User: A methionine near the target's C-terminus lies amid the valines and alanines of this binding site. The target is a ketosteroid isomerase-related protein from Hymenobacter, and the design is a 67-residue minibinder.

Target sequence: MNITATPTDTARQALRLLAAIHTGGPIEPYLAMLTDDFVFYMPVGPFKGRNEGRERAAECYRQIAASGPHILYEEPFRITANGDTVVLEFEDGGTLFGGTPYHNRIAASFDVRDGKIAAYREYFGEIDVDLMVGMAGIAAQ

Starting binder: SEEEDYEEFIRLLQELITMLKQGSDDREKMERILKEMQEIAKKNPDGEHGYKYKYPTSFLEQAIEMM

Co-folded model of the target and the binder:
Amino acid sequence: MNITATPTDTARQALRLLAAIHTGGPIEPYLAMLTDDFVFYMPVGPFKGRNEGRERAAECYRQIAASGPHILYEEPFRITANGDTVVLEFEDGGTLFGGTPYHNRIAASFDVRDGKIAAYREYFGEIDVDLMVGMAGIAAQ
Amino acid sequence: SEEEDYEEFIRLLQELITMLKQGSDDREKMERILKEMQEIAKKNPDGEHGYKYKYPTSFLEQAIEMM
Repeated sequence: MNITATPTDTARQALRLLAAIHTGGPIEPYLAMLTDDFVFYMPVGPFKGRNEGRERAAECYRQIAASGPHILYEEPFRITANGDTVVLEFEDGGTLFGGTPYHNRIAASFDVRDGKIAAYREYFGEIDVDLMVGMAGIAAQ
Repeated sequence: SEEEDYEEFIRLLQELITMLKQGSDDREKMERILKEMQEIAKKNPDGEHGYKYKYPTSFLEQAIEMM
């Protein structure tokens, strides 16, 4: 454990590893940051809702990685921390085949425990038909 | 063949996306297209394109539910 790491440092590293998955990077570095009893919440898609366990997370991100995503995370524009809970707010985006833009505003909430991520909650700013269509096009790649 | 199935899936996907972007109110047609996509996905669960069926089908199903 790095004695200088804060919950914010841990959450920022986790977000960097998530961002890497969305541009073709490996999933294992992110999975290595998760506790055994990790839980995560997704706002849409086949993993919508509450998901338990590192193996469930491995399934989720393996499928995302295999889809070949090209989604770029921007630097967080807001970081809020209270104790072991850290919320990072950022925007992401990409372009669909056929030229349809995808853009989203996301709040990524992390519960940190012993230098690892015990929980992850993902929130989208707007969930509408245009967003879901945009995500369907990117995933089909 | 799986390649023919994948080509048909992409055609259905594009048709459904077009209907949704245009604000179509023909839910019955959109649900029929979605069902055809789901059948192709079920036929090819973990093949070369398995993940390529599941994700877009889930997103579009949820889009139709939002209408």

How do they meet?

Advisor: That methionine is the target's M132. Binder helix 3 lies across it and reaches the target's V44 to F47 loop and the helix around Q63, while binder helix 1 covers target V133. Every structure and change in binding described here is computed, not measured. Each variant is compared with the parent sequence, the best design so far.

User: Say we engineer L20E into binder helix 1. Gain, loss, or no real change in binding?

Advisor: A large predicted loss. Leucine rests against target V129 and V133, whereas the glutamate variant has no reliable placement. A charge is probably costly to bury against those nonpolar valines.

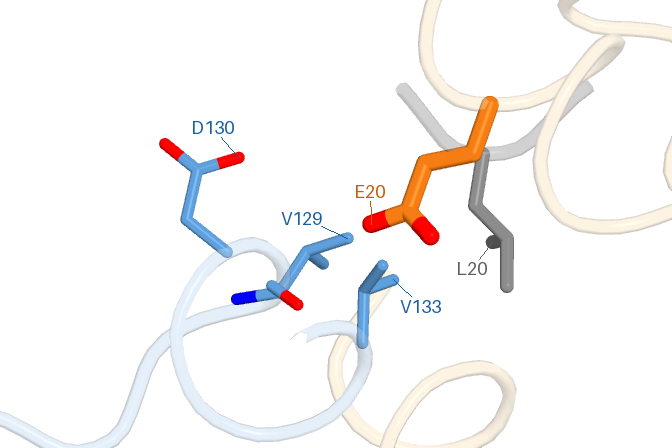
L20E laid onto the parent's pose, with the old side chain gray, the new one orange, and target V129, D130 and V133 blue. Here and below, any dashes link polar atoms that lie close in one sampled model; a bond that most other predictions lack is treated as absent in the text.

User: Describe the change in predicted affinity resulting from Y51F, in helix 3.

Advisor: Predicted affinity holds steady. Phenylalanine keeps tyrosine's contact with target A66 and S67 but cannot hydrogen-bond to the A66 backbone, so that bond seems dispensable. Neutral changes like this are not carried forward.

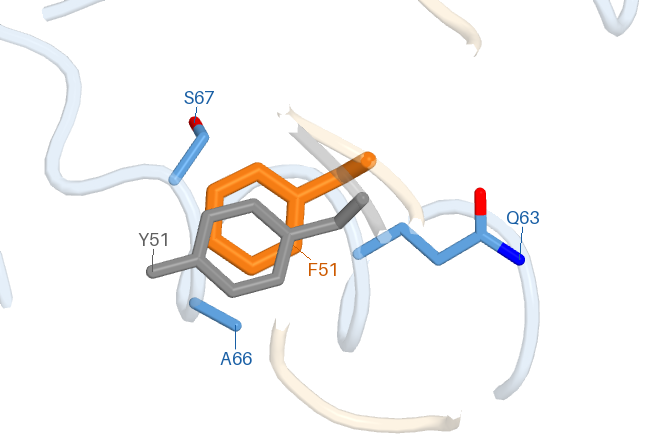
Y51F beside target Q63, A66 and S67.

User: With L60F, in helix 3, is binding tightened or loosened?

Advisor: Greatly loosened, by the look of the prediction. Leucine fits against target V133 and A136, and with phenylalanine no trustworthy complex emerges. Both are hydrophobic, so the ring's size or shape is the likely problem.

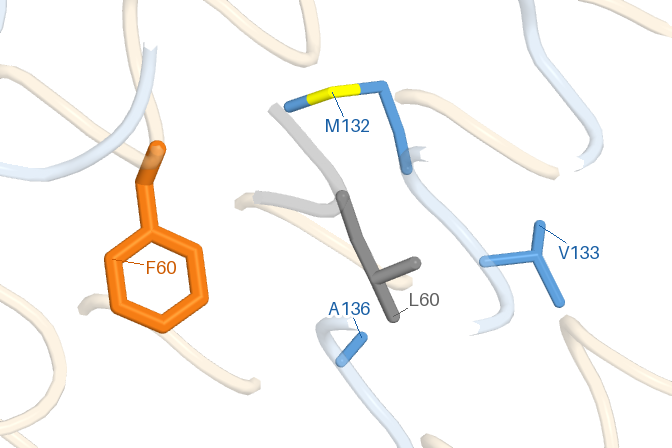
L60F laid onto the parent's pose, near target M132, V133 and A136.

User: If we swap in F59L, also in helix 3, does the binder hold on any differently?

Advisor: Not really; the modelled hold is about the same. Leucine lets go of target G45 and A139 but still reaches V44, M132, M135 and A136. This hydrophobic patch apparently does not require an aromatic ring.

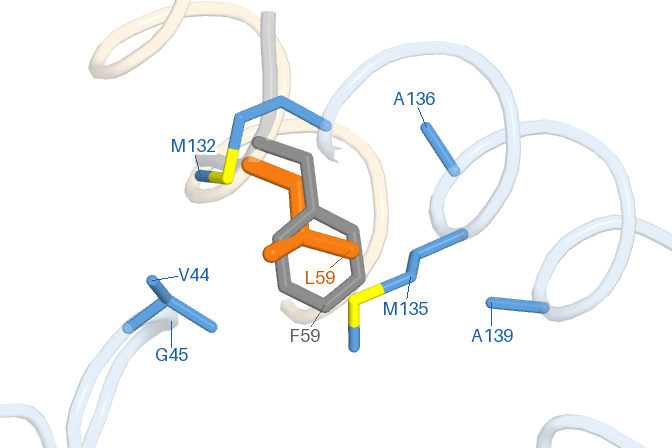
F59L among target V44, G45, M132, M135, A136 and A139.

User: Does E61Q improve binding, or is it a liability?

Advisor: Neither; it's predicted to be neutral. This helix 3 position has no lasting contact with the target, charged or not. Contacts elsewhere with target A139 and A140 slip away at no evident cost.

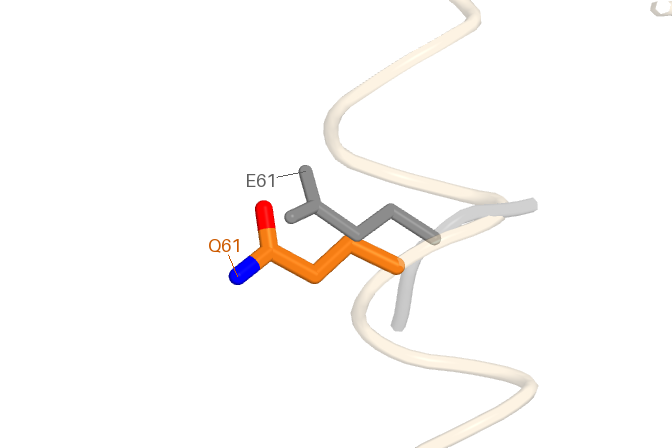
E61Q, with no target residue near enough to draw.

User: Say we put F59A into the binder. Gain, loss, or no real change?

Advisor: A predicted loss. Alanine still meets target M132, M135 and A136, but V44, G45 and A139 fall out of reach and the binder shifts. Unlike leucine, a methyl group seems too short to span the gap between the target's helix and loop.

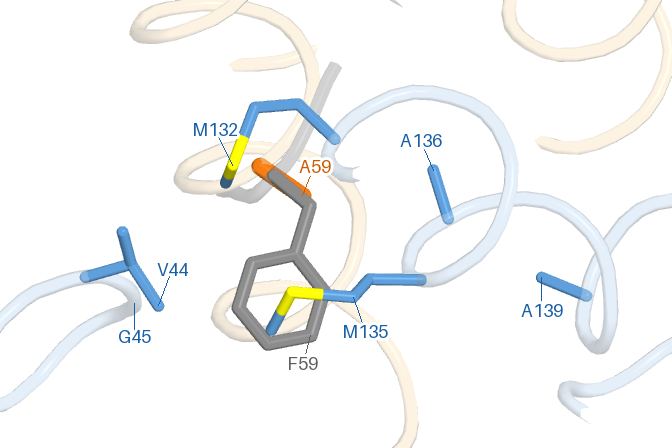
F59A among target V44, G45, M132, M135, A136 and A139.

User: What happens to predicted affinity with A63L, in helix 3?

Advisor: Predicted affinity falls sharply. Alanine sits against target M132, and the leucine variant finds no convincing way to dock. There is probably too little room here for the larger side chain.

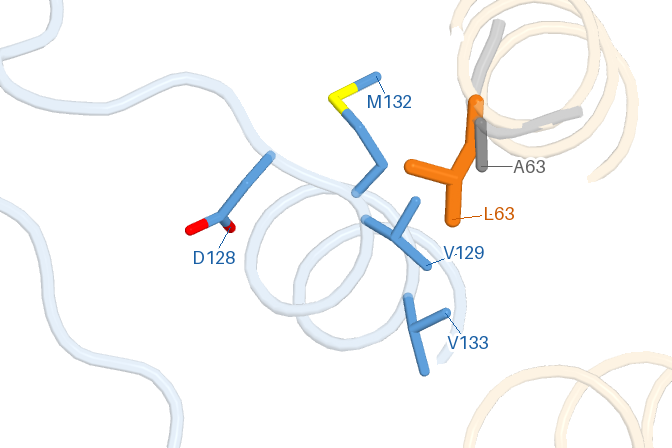
A63L laid onto the parent's pose, near target D128, V129, M132 and V133.

User: With Q14D, in helix 1, is binding tightened or loosened?

Advisor: Seemingly neither, as modelled. Neither glutamine nor aspartate consistently touches the target. The hydrogen bond from binder K21 to target T100 disappears, as it does in some other neutral variants, suggesting it contributes little.

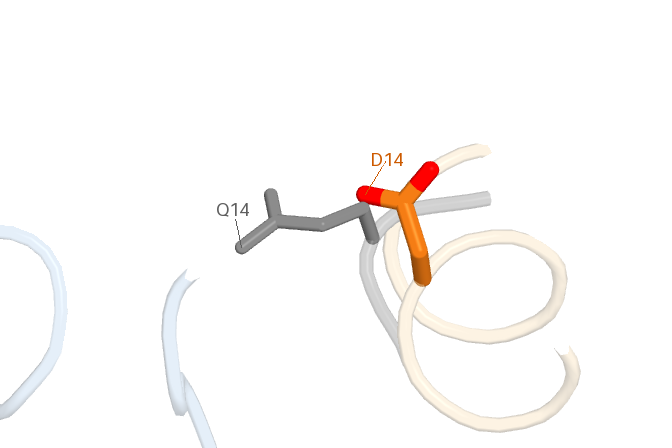
Q14D, with no target residue near enough to draw.

User: If we swap in L20A, does the binder hold on any differently?

Advisor: Yes, it is predicted to lose much of its hold. Alanine keeps target V133 but misses V129, and neighbouring binder K21 comes away from target V133 and T100. Helix 1 picks up contacts with target F97 and A136, but these apparently cannot replace leucine's nonpolar bulk.

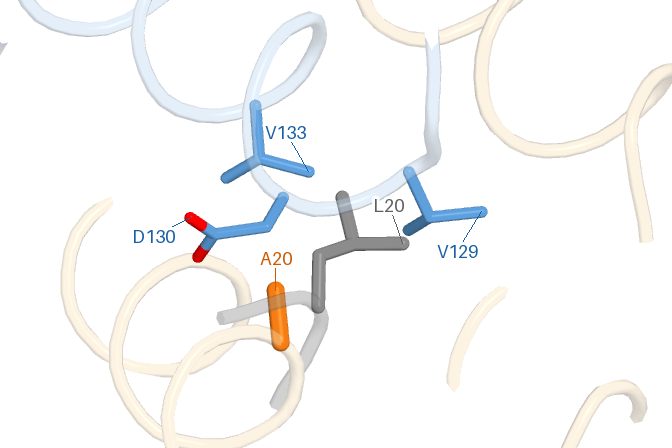
L20A near target V129, D130 and V133, with the old binder laid onto the new pose.

User: Does M66L, at the end of helix 3, improve binding, or is it a liability?

Advisor: It improves predicted binding, and joins the parent sequence. Leucine touches target I127 and D128 just as methionine does, so the local contacts don't explain the gain, though a less flexible side chain may settle there more easily. Elsewhere, binder Q14 and K54 now meet target F97 and Q63 respectively, while binder Y6 loses its hydrogen bond to target A140.

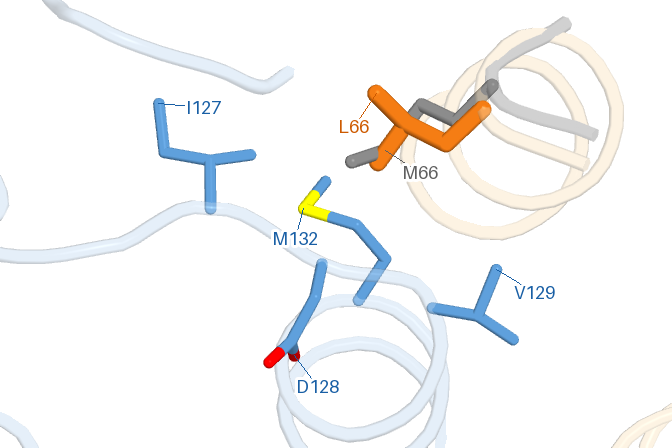
M66L beside target I127, D128, V129 and M132.

User: Say we engineer Y55F into helix 3 of that new parent. Gain, loss, or no real change?

Advisor: A large computed loss. Tyrosine nestles among target P46, F47, Q63 and I64 and hydrogen-bonds to the C60 backbone. With phenylalanine, the binder cannot be placed with any certainty. The hydroxyl seems to matter, though that particular bond need not be the reason.

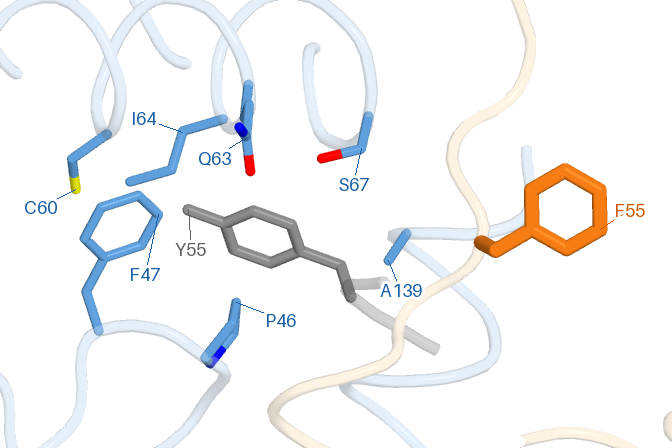
Y55F laid onto the parent's pose, among target P46, F47, C60, Q63, I64, S67 and A139.

User: Describe the change in predicted affinity resulting from F59V.

Advisor: Predicted affinity falls. Of the target patch that phenylalanine covers, valine retains only M132, and binder Y55 loses touch with target F47 and C60. Since leucine is tolerated and alanine is not, the position appears to need reach as well as hydrophobicity.

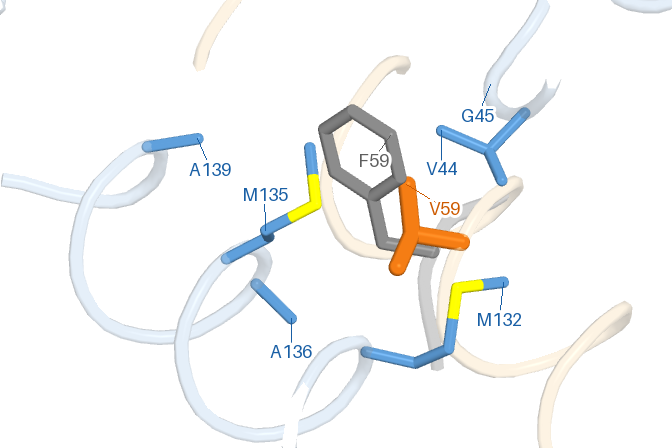
F59V among target V44, G45, M132, M135, A136 and A139.

User: With Q62F, in helix 3, is binding tightened or loosened?

Advisor: Loosened, going by the prediction. Glutamine lies against target V44 and M132 and hydrogen-bonds to the G45 backbone. Phenylalanine keeps the nonpolar contacts and adds target I127, but cannot form the bond. The loop's backbone probably prefers a polar partner.

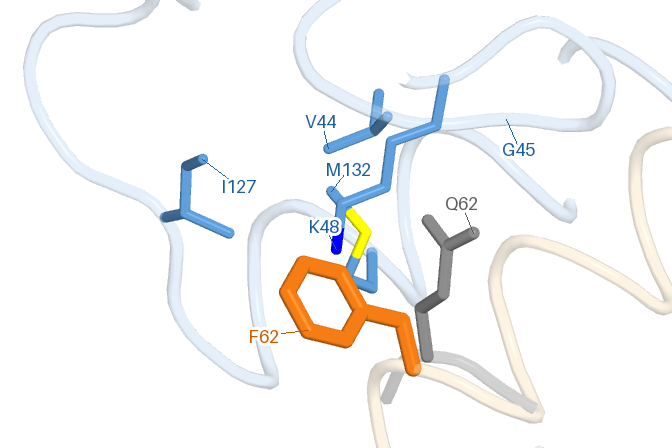
Q62F near target V44, G45, K48, I127 and M132.

User: If we swap in L20F, does the binder hold on any differently?

Advisor: Not really; the expected hold is much as before. Phenylalanine covers target V129 and V133 as leucine does. Taken with glutamate and alanine, this suggests a need for a large hydrophobic side chain, with some freedom of shape.

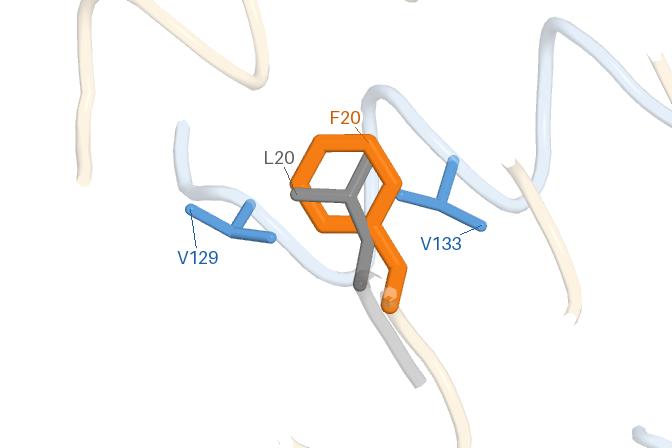
L20F beside target V129 and V133.

User: Does Y6H, early in helix 1, improve binding, or is it a liability?

Advisor: Neither; it's computed to be neutral. In the parent sequence tyrosine only grazes target A140, and histidine makes no persistent contact. There seems little to lose at this edge.

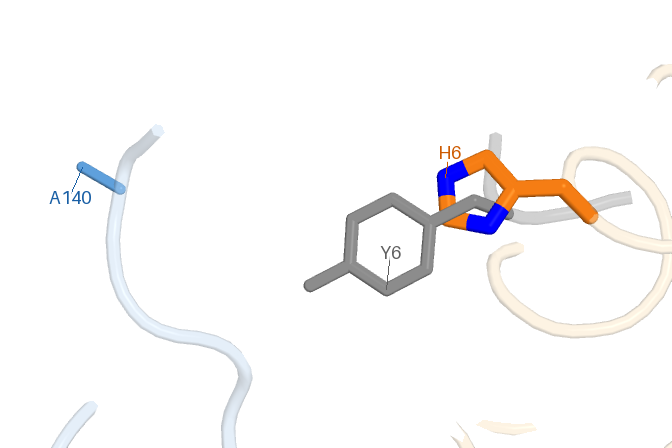
Y6H near target A140.

User: Say we build P56Q into helix 3. Gain, loss, or no real change?

Advisor: No real change is predicted. Proline leans on target A139 and A140, while glutamine rests on A136 and hydrogen-bonds to the backbone of A136 and G137. The new bonds may only repay the cost of stripping water from the amide.

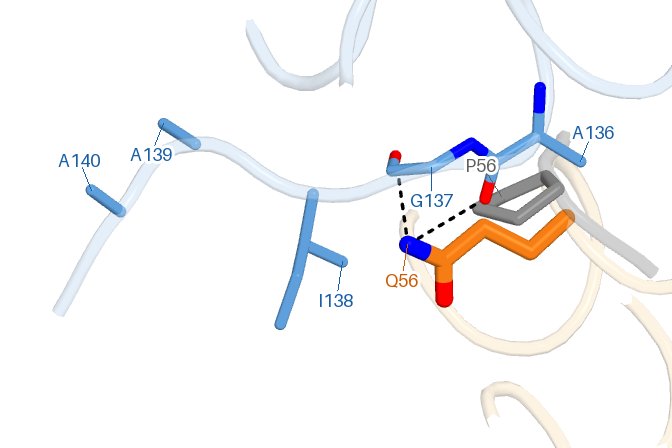
P56Q beside target A136 through A140.

User: How does predicted affinity respond to M67K, at the binder's C-terminus?

Advisor: Predicted affinity holds steady. Either side chain merely brushes target V129. Out beyond the helix, lysine's charge can probably stay in water.

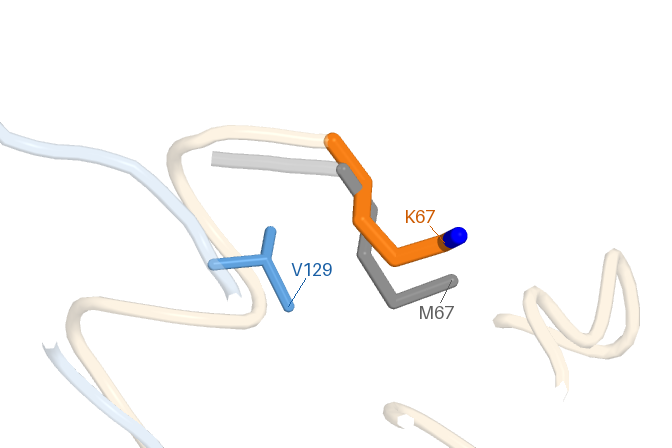
M67K near target V129.

User: With Y51H, is binding tightened or loosened?

Advisor: Much loosened, by the look of the model. In the parent sequence tyrosine lies against target Q63 and A66. Histidine finds no stable partner, the binder shifts, and binder Y55 loses its bond to target C60. The smaller, more polar ring may give up packing without supplying anything in return.

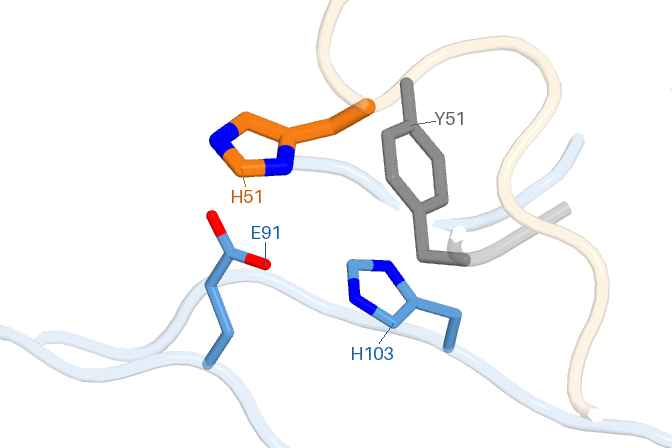
Y51H near target E91 and H103, with the old binder laid onto the new pose.

User: If we swap in Y51D, does the binder hold on any differently?

Advisor: Yes, it is predicted to hold on better, and the change is kept. Aspartate leaves target A66, stays against Q63 and forms a salt bridge with R62. That charge pairing, unavailable to tyrosine, phenylalanine or histidine, plausibly explains the gain. Binder K52 takes over target A66, and binder L13 reaches target A140. Binder A63 leaves target M132, and the bond from binder Y55 to target C60 goes too, so that bond alone cannot explain the Y55F result.

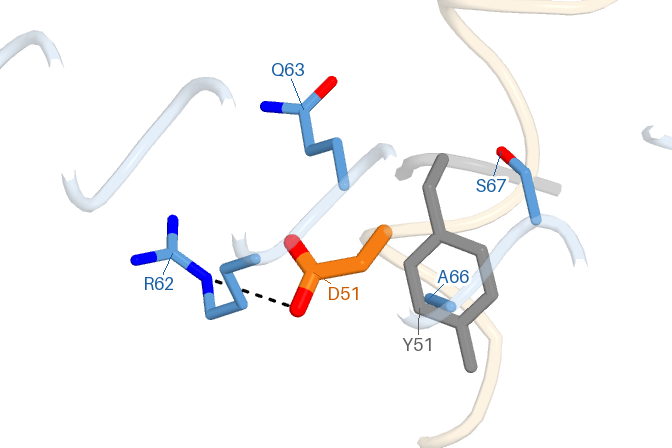
Y51D beside target R62, Q63, A66 and S67.

User: Which design comes out best overall?

Advisor: The one carrying M66L/Y51D. Its predicted binding is far better than the starting design's, and its interface is modelled with confidence.

Final binder: SEEEDYEEFIRLLQELITMLKQGSDDREKMERILKEMQEIAKKNPDGEHGDKYKYPTSFLEQAIELM

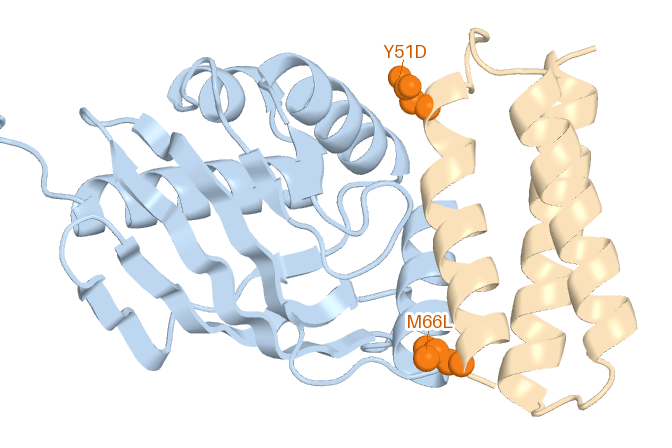
The whole final complex, with the target pale blue, the binder pale orange and the M66L/Y51D side chains as orange spheres.

User: What does this target want from a binder?

Advisor: The predictions favor a closely fitted hydrophobic face with a few well-placed polar groups. Binder position 20 needs nonpolar bulk, leucine or phenylalanine, against the target's valines, and position 59 needs similar reach to span target V44 and the helix around M132. Leucine suits position 60 and is preferred to methionine at 66, while 63 is best left as alanine.

Among the binder's polar residues, they favor tyrosine at 55 with its hydroxyl intact, glutamine at 62 for the backbone of target G45, and aspartate at 51 opposite target R62. Binder positions 6, 14, 56, 61 and 67 tolerate the changes tried.

They argue against glutamate at 20, short side chains at 20 or 59, extra bulk at 60 or 63, phenylalanine at 55 or 62, and histidine at 51.